# Fitting a minibinder to an arginine-rich toxin surface

How does a small protein grip a surface crowded with positive charge? Arginines are long, flexible and well hydrated, so a binder that covers them must make up for the water it displaces. That is the problem posed by this site on a bacterial RelE/ParE family toxin from a type II toxin-antitoxin system.

Target sequence: MKVLWHGEARAEANAATAFYNEKQPGLAQRFLDDLEEALRRIRRHPQAYRQMDGEIRKCRVAHFPYGVIYRVRPDFIEVIAVMHLRRSPGYWEQRA

Starting minibinder, 90 residues: QFSPKEIEEKIIKYSQLFYNKKGKPRRKKAIEFLNALLEKGILTQAQVDFFIEEVNRAKSLGHFIAIVQDVLDAAVGAGGFKKAIDYLDQ

Predicted structure:
């Protein structure tokens, strides 16, 4: 099943990557690896993870305080946000 | 009736029951918790089977913790979070 990204979710992933790149060598790559692993877990069972509002779900990124906010469409997984877990959920609702 | 911030704080707090102070995962405890959530009707058989597989697959403490926190999040989404943490408080 394909993964398609909202532009704002891509921007959030890029911003997190840039943040960790400034913190220490290799940390940004570890974030990207754990983000990709979260996407693999979502693909293995798209409906296992916490349902937020409507059909929107959350899967955590390991080691980092981020979650993937997504929705299952008939033919693809729609990544709505890469959300820092300190933020209030719902700011991404206008994207859905 | 917990706010989103309170839910996150509790998920972090209760996830700590699933590893010891040396950082070793308590996989058996996690599986027992998943089976309890199934018995209580909070999670489905399909969810529990998947999360048990992910608990057994986890390569690091960090991956294991994320899975346990996702299980607690799934209980939130199912409306069973209070019942889930009450079980853990026994």
């Amino acid at each position: 099943m394909k993964v398609l990204w909202h532009g704002e979710a891509r921007a959030e992933a890029n911003a997190a990557t840039a943040f960790y790149n400034e913190k220490q060598p290799g940390l940004a790559q570890r974030f990207l690896d754990d983000l990709e692993e979260a996407l693999r877990r979502i693909r293995r069972h798209p409906q296992a993870y916490r349902q937020m509002d409507g059909e929107i779900r959350k899967c955590r990124v390991a080691h980092f305080p981020y979650g993937v906010i997504y929705r299952v469409r008939p033919d693809f997984i729609e990544v709505i946000a890469v959300m820092h877990l300190r933020r209030s959920p719902g700011y991404w609702e206008q994207r859905a | 009736q917990f706010s989103p911030k309170e839910i996150e704080e509790k998920i972090i707090k209760y996830s700590q029951l699933f590893y010891n102070k040396k950082g070793k995962p308590r996989r058996k405890k996690a599986i027992e918790f998943l089976n309890a959530l199934l018995e209580k009707g909070i999670l489905t058989q399909a969810q529990v089977d998947f999360f048990i597989e992910e608990v057994n697959r986890a390569k690091s403490l960090g991956h294991f913790i994320a899975i346990v926190q996702d299980v607690l999040d799934a209980a939130v989404g199912a409306g069973g979070f209070k019942k889930a943490i009450d079980y853990l408080d026994q």

Every structure and every effect on binding described here comes from computation, not from experiment. Each round makes one or more substitutions in the best binder so far, called the reference, and is judged against it.

## Helices 4, 3 and 1 at the target surface

What happens on changing aspartate 73 to tryptophan in the binder's helix 4? The substitution is predicted to destabilize the complex severely. Asp73 packs against the target's Arg50 and forms salt bridges with its Arg50, Lys58 and Arg60. The variant cannot be placed reliably, probably because a bulky, neutral ring offers this cluster no countercharge.

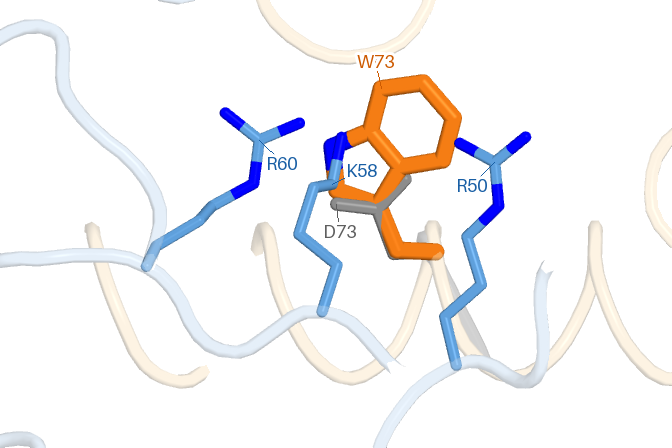
Aspartate 73 to tryptophan, overlaid on the earlier pose, with the old side chain gray, the new one orange and target Arg50, Lys58 and Arg60 blue. The close-ups each come from a single predicted structure, whose polar contacts are dashed; the text counts only contacts that most of the models share.

How does phenylalanine 50 to tyrosine, in helix 3, fare? The modelled interface improves, and this becomes the reference. The ring still rests against target His45, Ala48 and Tyr49, while the new hydroxyl hydrogen-bonds to Tyr49 and the backbone of target Arg41. Binder Arg57 also gains packing against target Arg44. Adding polar bonds without sacrificing packing plausibly explains the gain.

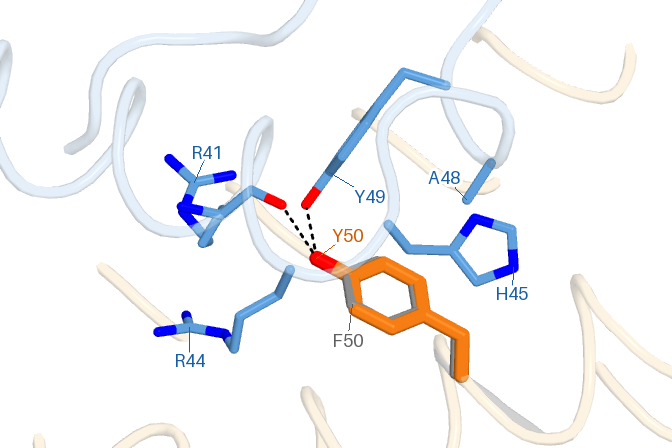
Phenylalanine 50 to tyrosine, with target Arg41, His45, Ala48 and Tyr49.

What follows from glutamate 8 to aspartate in helix 1? The variant is predicted to bind far more weakly. Glu8 forms a salt bridge with target Arg60, and no dependable pose emerges with Asp8. The charge is the same but the side chain is one methylene shorter, which suggests that reach matters.

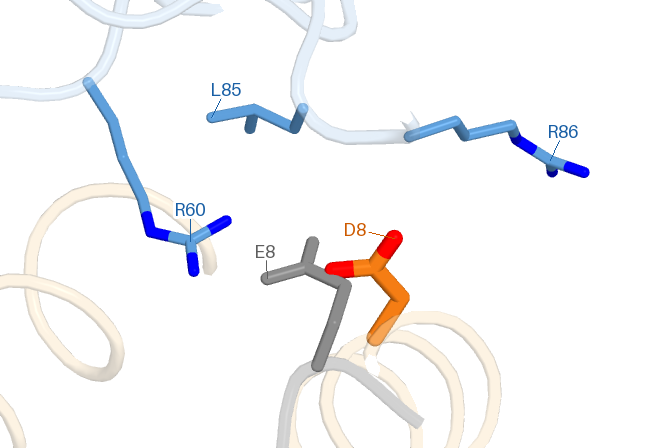
Glutamate 8 to aspartate, overlaid on the earlier pose, with target Arg60, Leu85 and Arg86.

What if one round combines tyrosine 50 to glutamine and glutamate 54 to arginine in helix 3 with valine 76 to aspartate in helix 4? Together they are expected to hurt badly, leaving no credible pose. The binder gives up the Tyr50 ring, Glu54's salt bridge to target Arg44 and Val76's packing against target Arg50. Arg54 may also repel Arg44, but this round cannot apportion the blame.

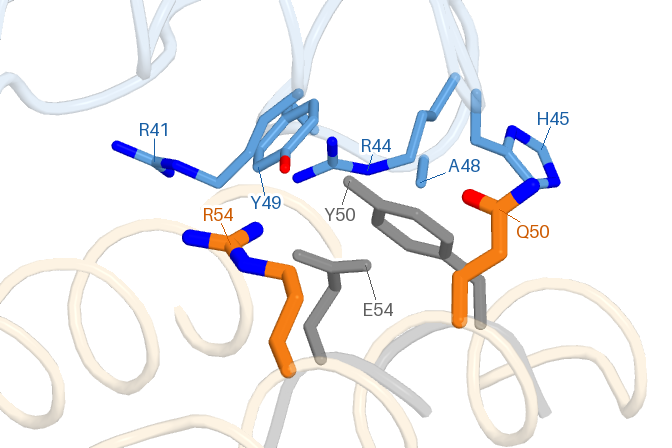
Tyrosine 50 to glutamine and glutamate 54 to arginine, overlaid on the earlier pose, with target Arg44, His45 and Tyr49.

And valine 76 to glutamine, by itself? The modelled interface deteriorates sharply, and the binder's placement becomes uncertain. Compact, nonpolar Val76 lies against target Arg50, whose hydrocarbon stem may suit it better than it suits a flexible amide.

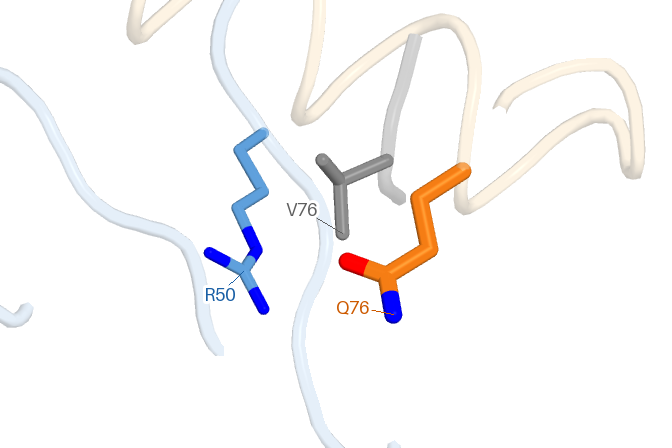
Valine 76 to glutamine, overlaid on the earlier pose, with target Arg50.

What does isoleucine 7 to tyrosine do in helix 1? It is expected to help, and joins Tyr50 in the reference. Neither side chain makes a persistent target contact in this round, so the contacts do not explain the gain.

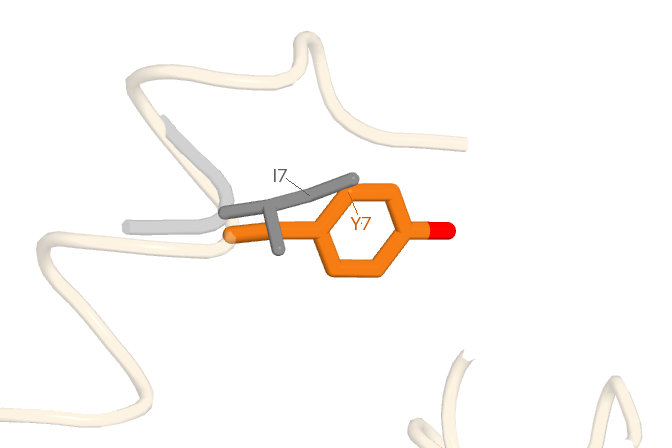
Isoleucine 7 to tyrosine, with no target residue near enough to draw.

## Around the target's Arg41 to Arg50 stretch

How does tyrosine 50 to glutamine behave alone? Much weaker binding is predicted, with no trustworthy pose. In the reference, Tyr50 packs against target Arg44, His45, Ala48 and Tyr49 and retains its hydrogen bonds. Glutamine can hydrogen-bond too, but lacks the broad ring shared by tyrosine and phenylalanine, which appears to be the essential feature.

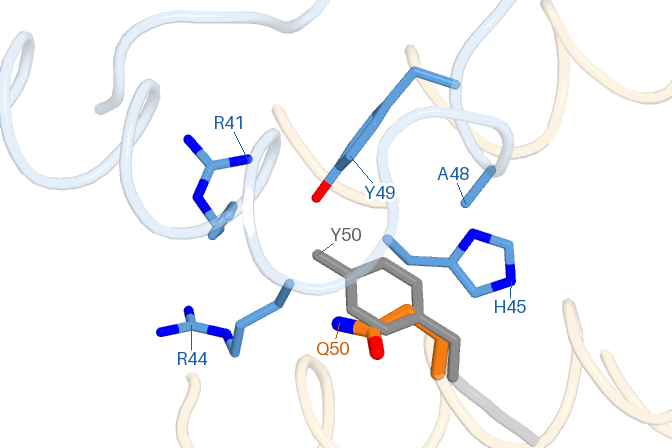
Tyrosine 50 to glutamine, overlaid on the earlier pose, with target Arg44, His45, Ala48 and Tyr49.

What is the effect of arginine 57 to asparagine in helix 3? The variant is predicted to bind much more tightly and becomes the reference. Arg57 lies against target Arg44, bringing like charges together, whereas Asn57 makes no lasting target contact. Relief of that repulsion likely outweighs the lost packing, including that of binder Ile67 against target Arg41.

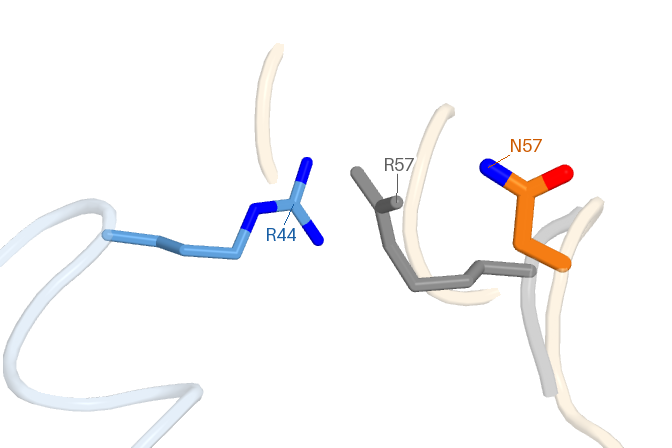
Arginine 57 to asparagine, with target Arg44.

How does the complex respond to aspartate 70 to lysine in helix 4? It is predicted to be greatly destabilized. Asp70 forms a salt bridge with target Arg41, packs against target Tyr49 and Arg60, and hydrogen-bonds to the Arg60 backbone. Lysine reverses the charge and cannot accept that bond, which may be why no reliable pose is found.

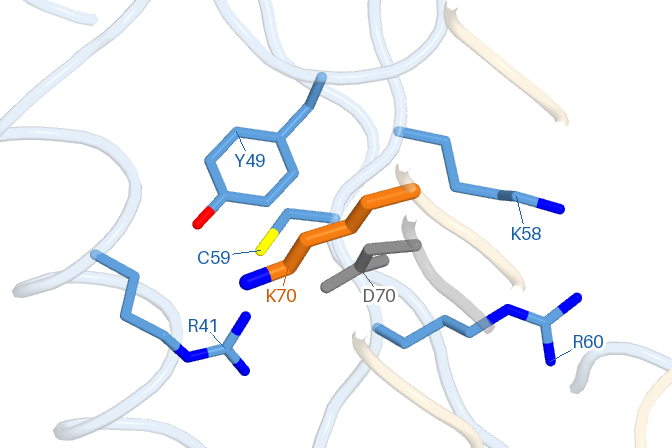
Aspartate 70 to lysine, overlaid on the earlier pose, with target Arg41, Tyr49 and Arg60.

What about glutamine 47 to phenylalanine in helix 3? This is expected to hurt greatly, and the variant's pose is uncertain. Binder Gln47 hydrogen-bonds to the backbone of target Ala48. A phenyl ring cannot replace that bond, which may help fix the helix in position.

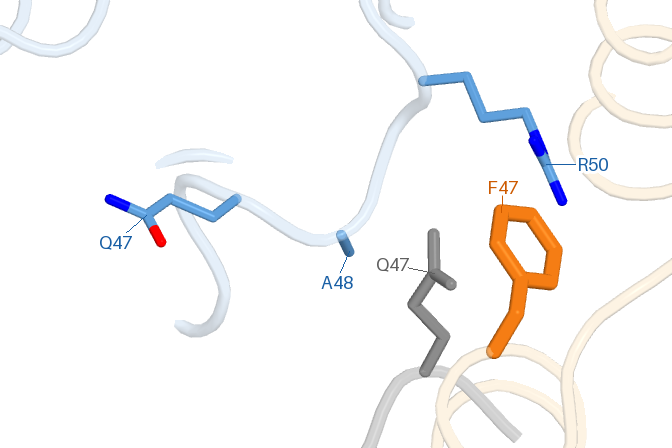
Binder glutamine 47 to phenylalanine, with the target's own Gln47, Ala48 and Arg50.

Where does tyrosine 7 to phenylalanine lead? Predicted binding is about the same, so Tyr7 stays. In the current reference it hydrogen-bonds to target Arg50, while Phe7 has no regular target contact. Binder Asp73 gains a salt bridge to Arg50, and binder Pro4 shifts from target Arg86, Arg87 and Ser88 to Pro89. The hydroxyl seems dispensable, perhaps because these adjustments compensate.

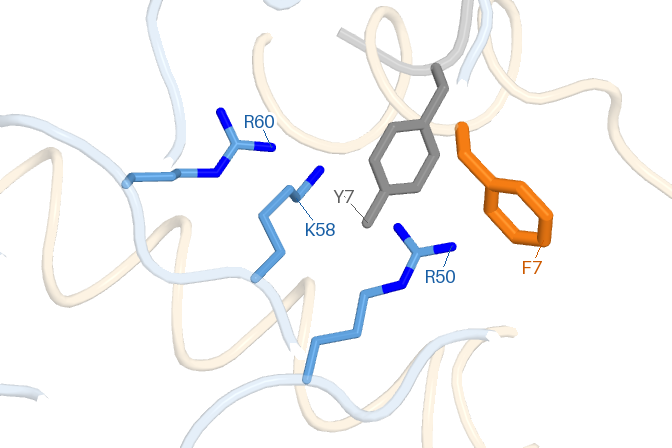
Tyrosine 7 to phenylalanine, with target Arg50, Lys58 and Arg60.

## The contact face of helices 3 and 4

What comes of combining tyrosine 50 to phenylalanine, asparagine 57 to arginine and, in helix 4, histidine 63 to isoleucine? The set is predicted to stabilize the complex, and all three enter the reference. Phe50 keeps the ring packing without the hydrogen bonds, and Arg57 returns beside target Arg44. Binder His63 hydrogen-bonds to target Asp34 and packs against target Ala62 and His63, whereas Ile63 only grazes the target's Glu37, Ala62 and His63.

These contacts offer no clear explanation, especially as two substitutions undo earlier gains. Ile63 is never tested alone, so the credit belongs to the combination.

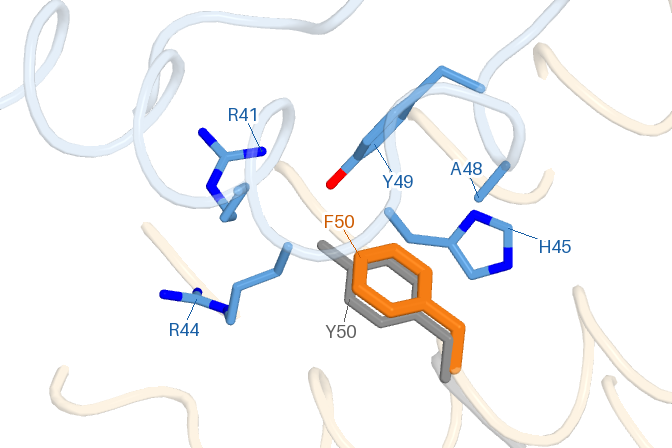
Tyrosine 50 to phenylalanine, with target Arg44, His45, Ala48 and Tyr49.

How does glutamate 54 to asparagine turn out? The modelled interface deteriorates severely, with no convincing pose. Glu54 pairs with target Arg44, and the shorter, neutral asparagine cannot form that salt bridge. The acid may be particularly useful with binder Arg57 again close to Arg44.

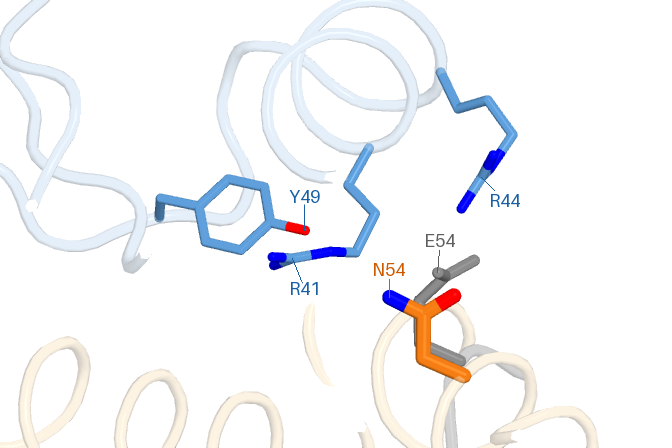
Glutamate 54 to asparagine, with target Arg41, Arg44 and Tyr49.

What results from aspartate 70 to alanine? This variant is predicted to bind far more weakly. Ala70 still touches target Tyr49 but loses the salt bridge to target Arg41 and all contact with target Arg60. Helix 3 loosens too: binder Gln47 and Phe51 let go of target Ala48, and binder Phe50 of target Arg44. Together with the lysine result, this points to a need for the carboxylate itself.

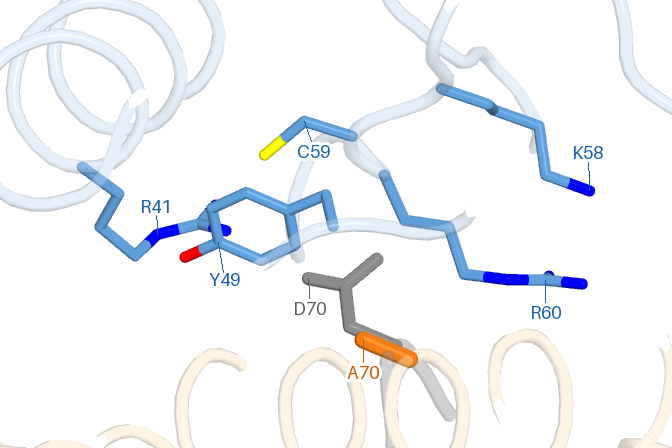
Aspartate 70 to alanine, with target Arg41, Tyr49 and Arg60.

What does glutamate 54 to aspartate bring? It is expected to hurt. Asp54 keeps the salt bridge to target Arg44 and adds hydrogen bonds to target His45 and Tyr49, and binder Glu53 also bonds to His45. However, binder Phe50 loses its packing against Arg44 and Tyr49. The extra polar bonds apparently fail to repay that loss.

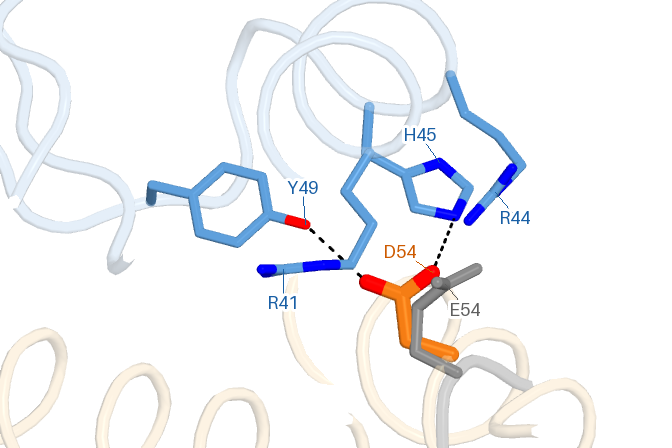
Glutamate 54 to aspartate, with target Arg44, His45 and Tyr49.

How does glycine 77 to arginine, in helix 4, compare? It is predicted to destabilize the complex strongly. Gly77 only brushes target Arg50 and Gln51. Arg77 packs against Gln51, but binder Gln47 and Phe51 lose hold of target Ala48, and binder Phe50 of target Arg44. A large cation near Arg50 may push the binder out of alignment.

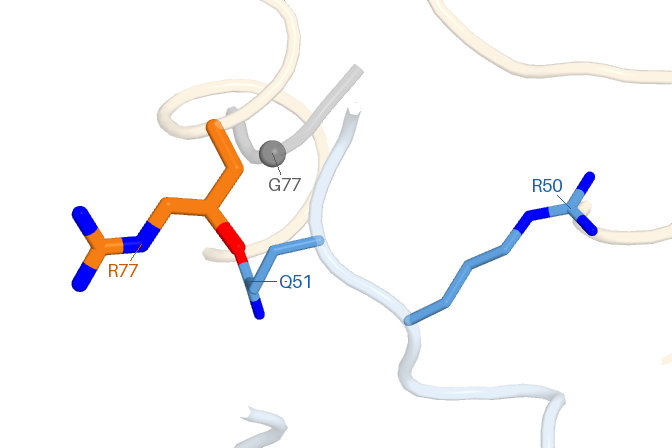
Glycine 77 to arginine, with target Arg50 and Gln51.

What of glutamine 69 to aspartate, in the same helix? Weaker binding is predicted. Both side chains pack against target Arg60, but only glutamine hydrogen-bonds to it. Binder Asp70 also loses its salt bridge to target Arg41, although binder Gln47 gains packing against target Ala48. Aspartate may be too short here, so even on a basic surface an added acid need not pay off.

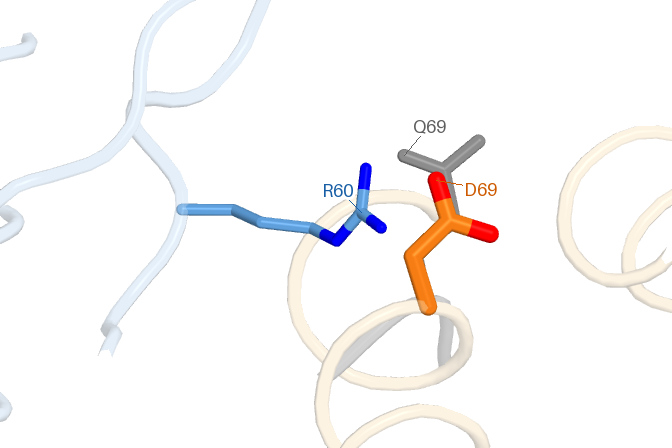
Glutamine 69 to aspartate, with target Arg60.

## Against the target's loops

What happens with phenylalanine 51 to serine in helix 3? The modelled interface deteriorates. Phe51 covers target Ala48 and Tyr49, while little Ser51 makes no sustained contact. Binder Gln47 loses its bond to Ala48 and binder Phe50 its contact with target Arg44, suggesting that the ring also steadies its neighbors.

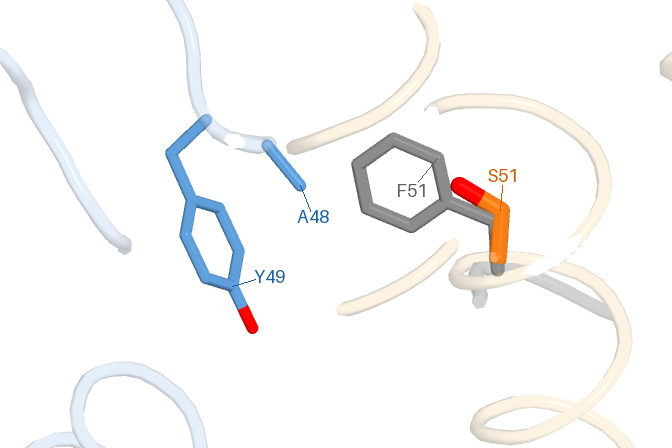
Phenylalanine 51 to serine, with target Ala48 and Tyr49.

How does proline 4 to glutamate, in helix 1, affect the complex? Predicted stability is essentially unchanged, and the reference keeps Pro4. Proline lies along target Arg86, Arg87 and Ser88, whereas Glu4 forms a salt bridge with target Arg50 and touches target Pro89. This looks like an even trade.

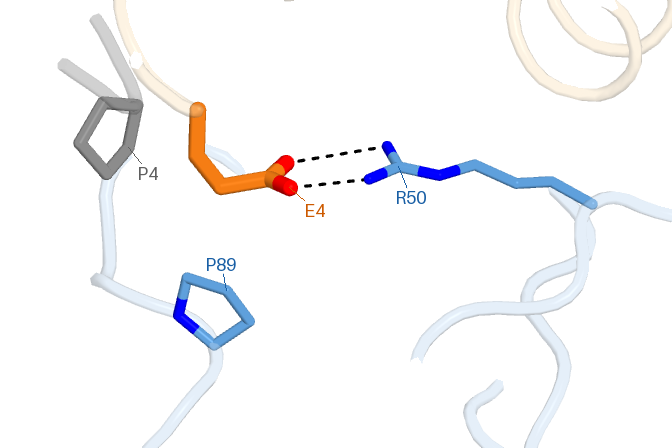
Proline 4 to glutamate, with the old binder overlaid on the new pose beside target Arg50 and Pro89.

## The whole interface

The best design is the reference from round 12: QFSPKEYEEKIIKYSQLFYNKKGKPRRKKAIEFLNALLEKGILTQAQVDFFIEEVNRAKSLGIFIAIVQDVLDAAVGAGGFKKAIDYLDQ

It is predicted to bind much more tightly than the starting binder. Because positions 50 and 57 return to their original residues, it differs only by isoleucine 7 to tyrosine and histidine 63 to isoleucine.

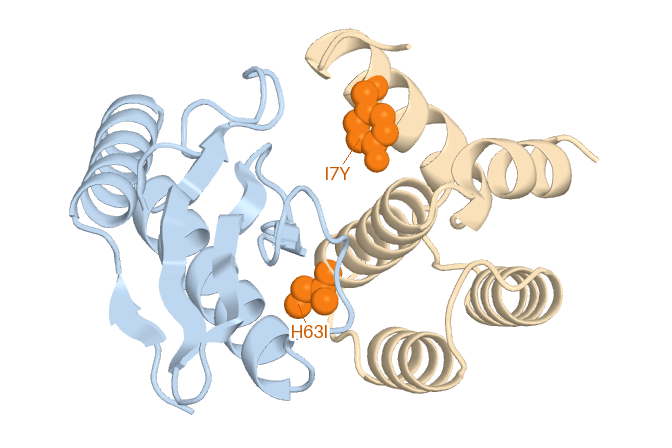
The final complex, with the target pale blue, the binder pale orange and side chains that differ from the start as orange spheres.

The predictions favor a binder whose acids have the reach to meet particular target charges: Glu8 for Arg60, Glu54 for Arg44, Asp70 for Arg41 and the Arg60 backbone, and Asp73 for Lys58 and Arg60. They also favor aromatic rings at binder positions 50 and 51 over target Ala48 and Tyr49, hydrogen-bonding glutamines at 47 and 69, and compact Val76 against target Arg50.

At binder position 7, tyrosine and phenylalanine do about equally well. Neutral Asn57 is preferred to arginine as a single substitution, while Ile63 is supported only in combination with Phe50 and Arg57. The predictions argue against shortening, neutralizing or reversing the key acids, exchanging the packing residues for polar ones, and putting a large positive side chain at position 77.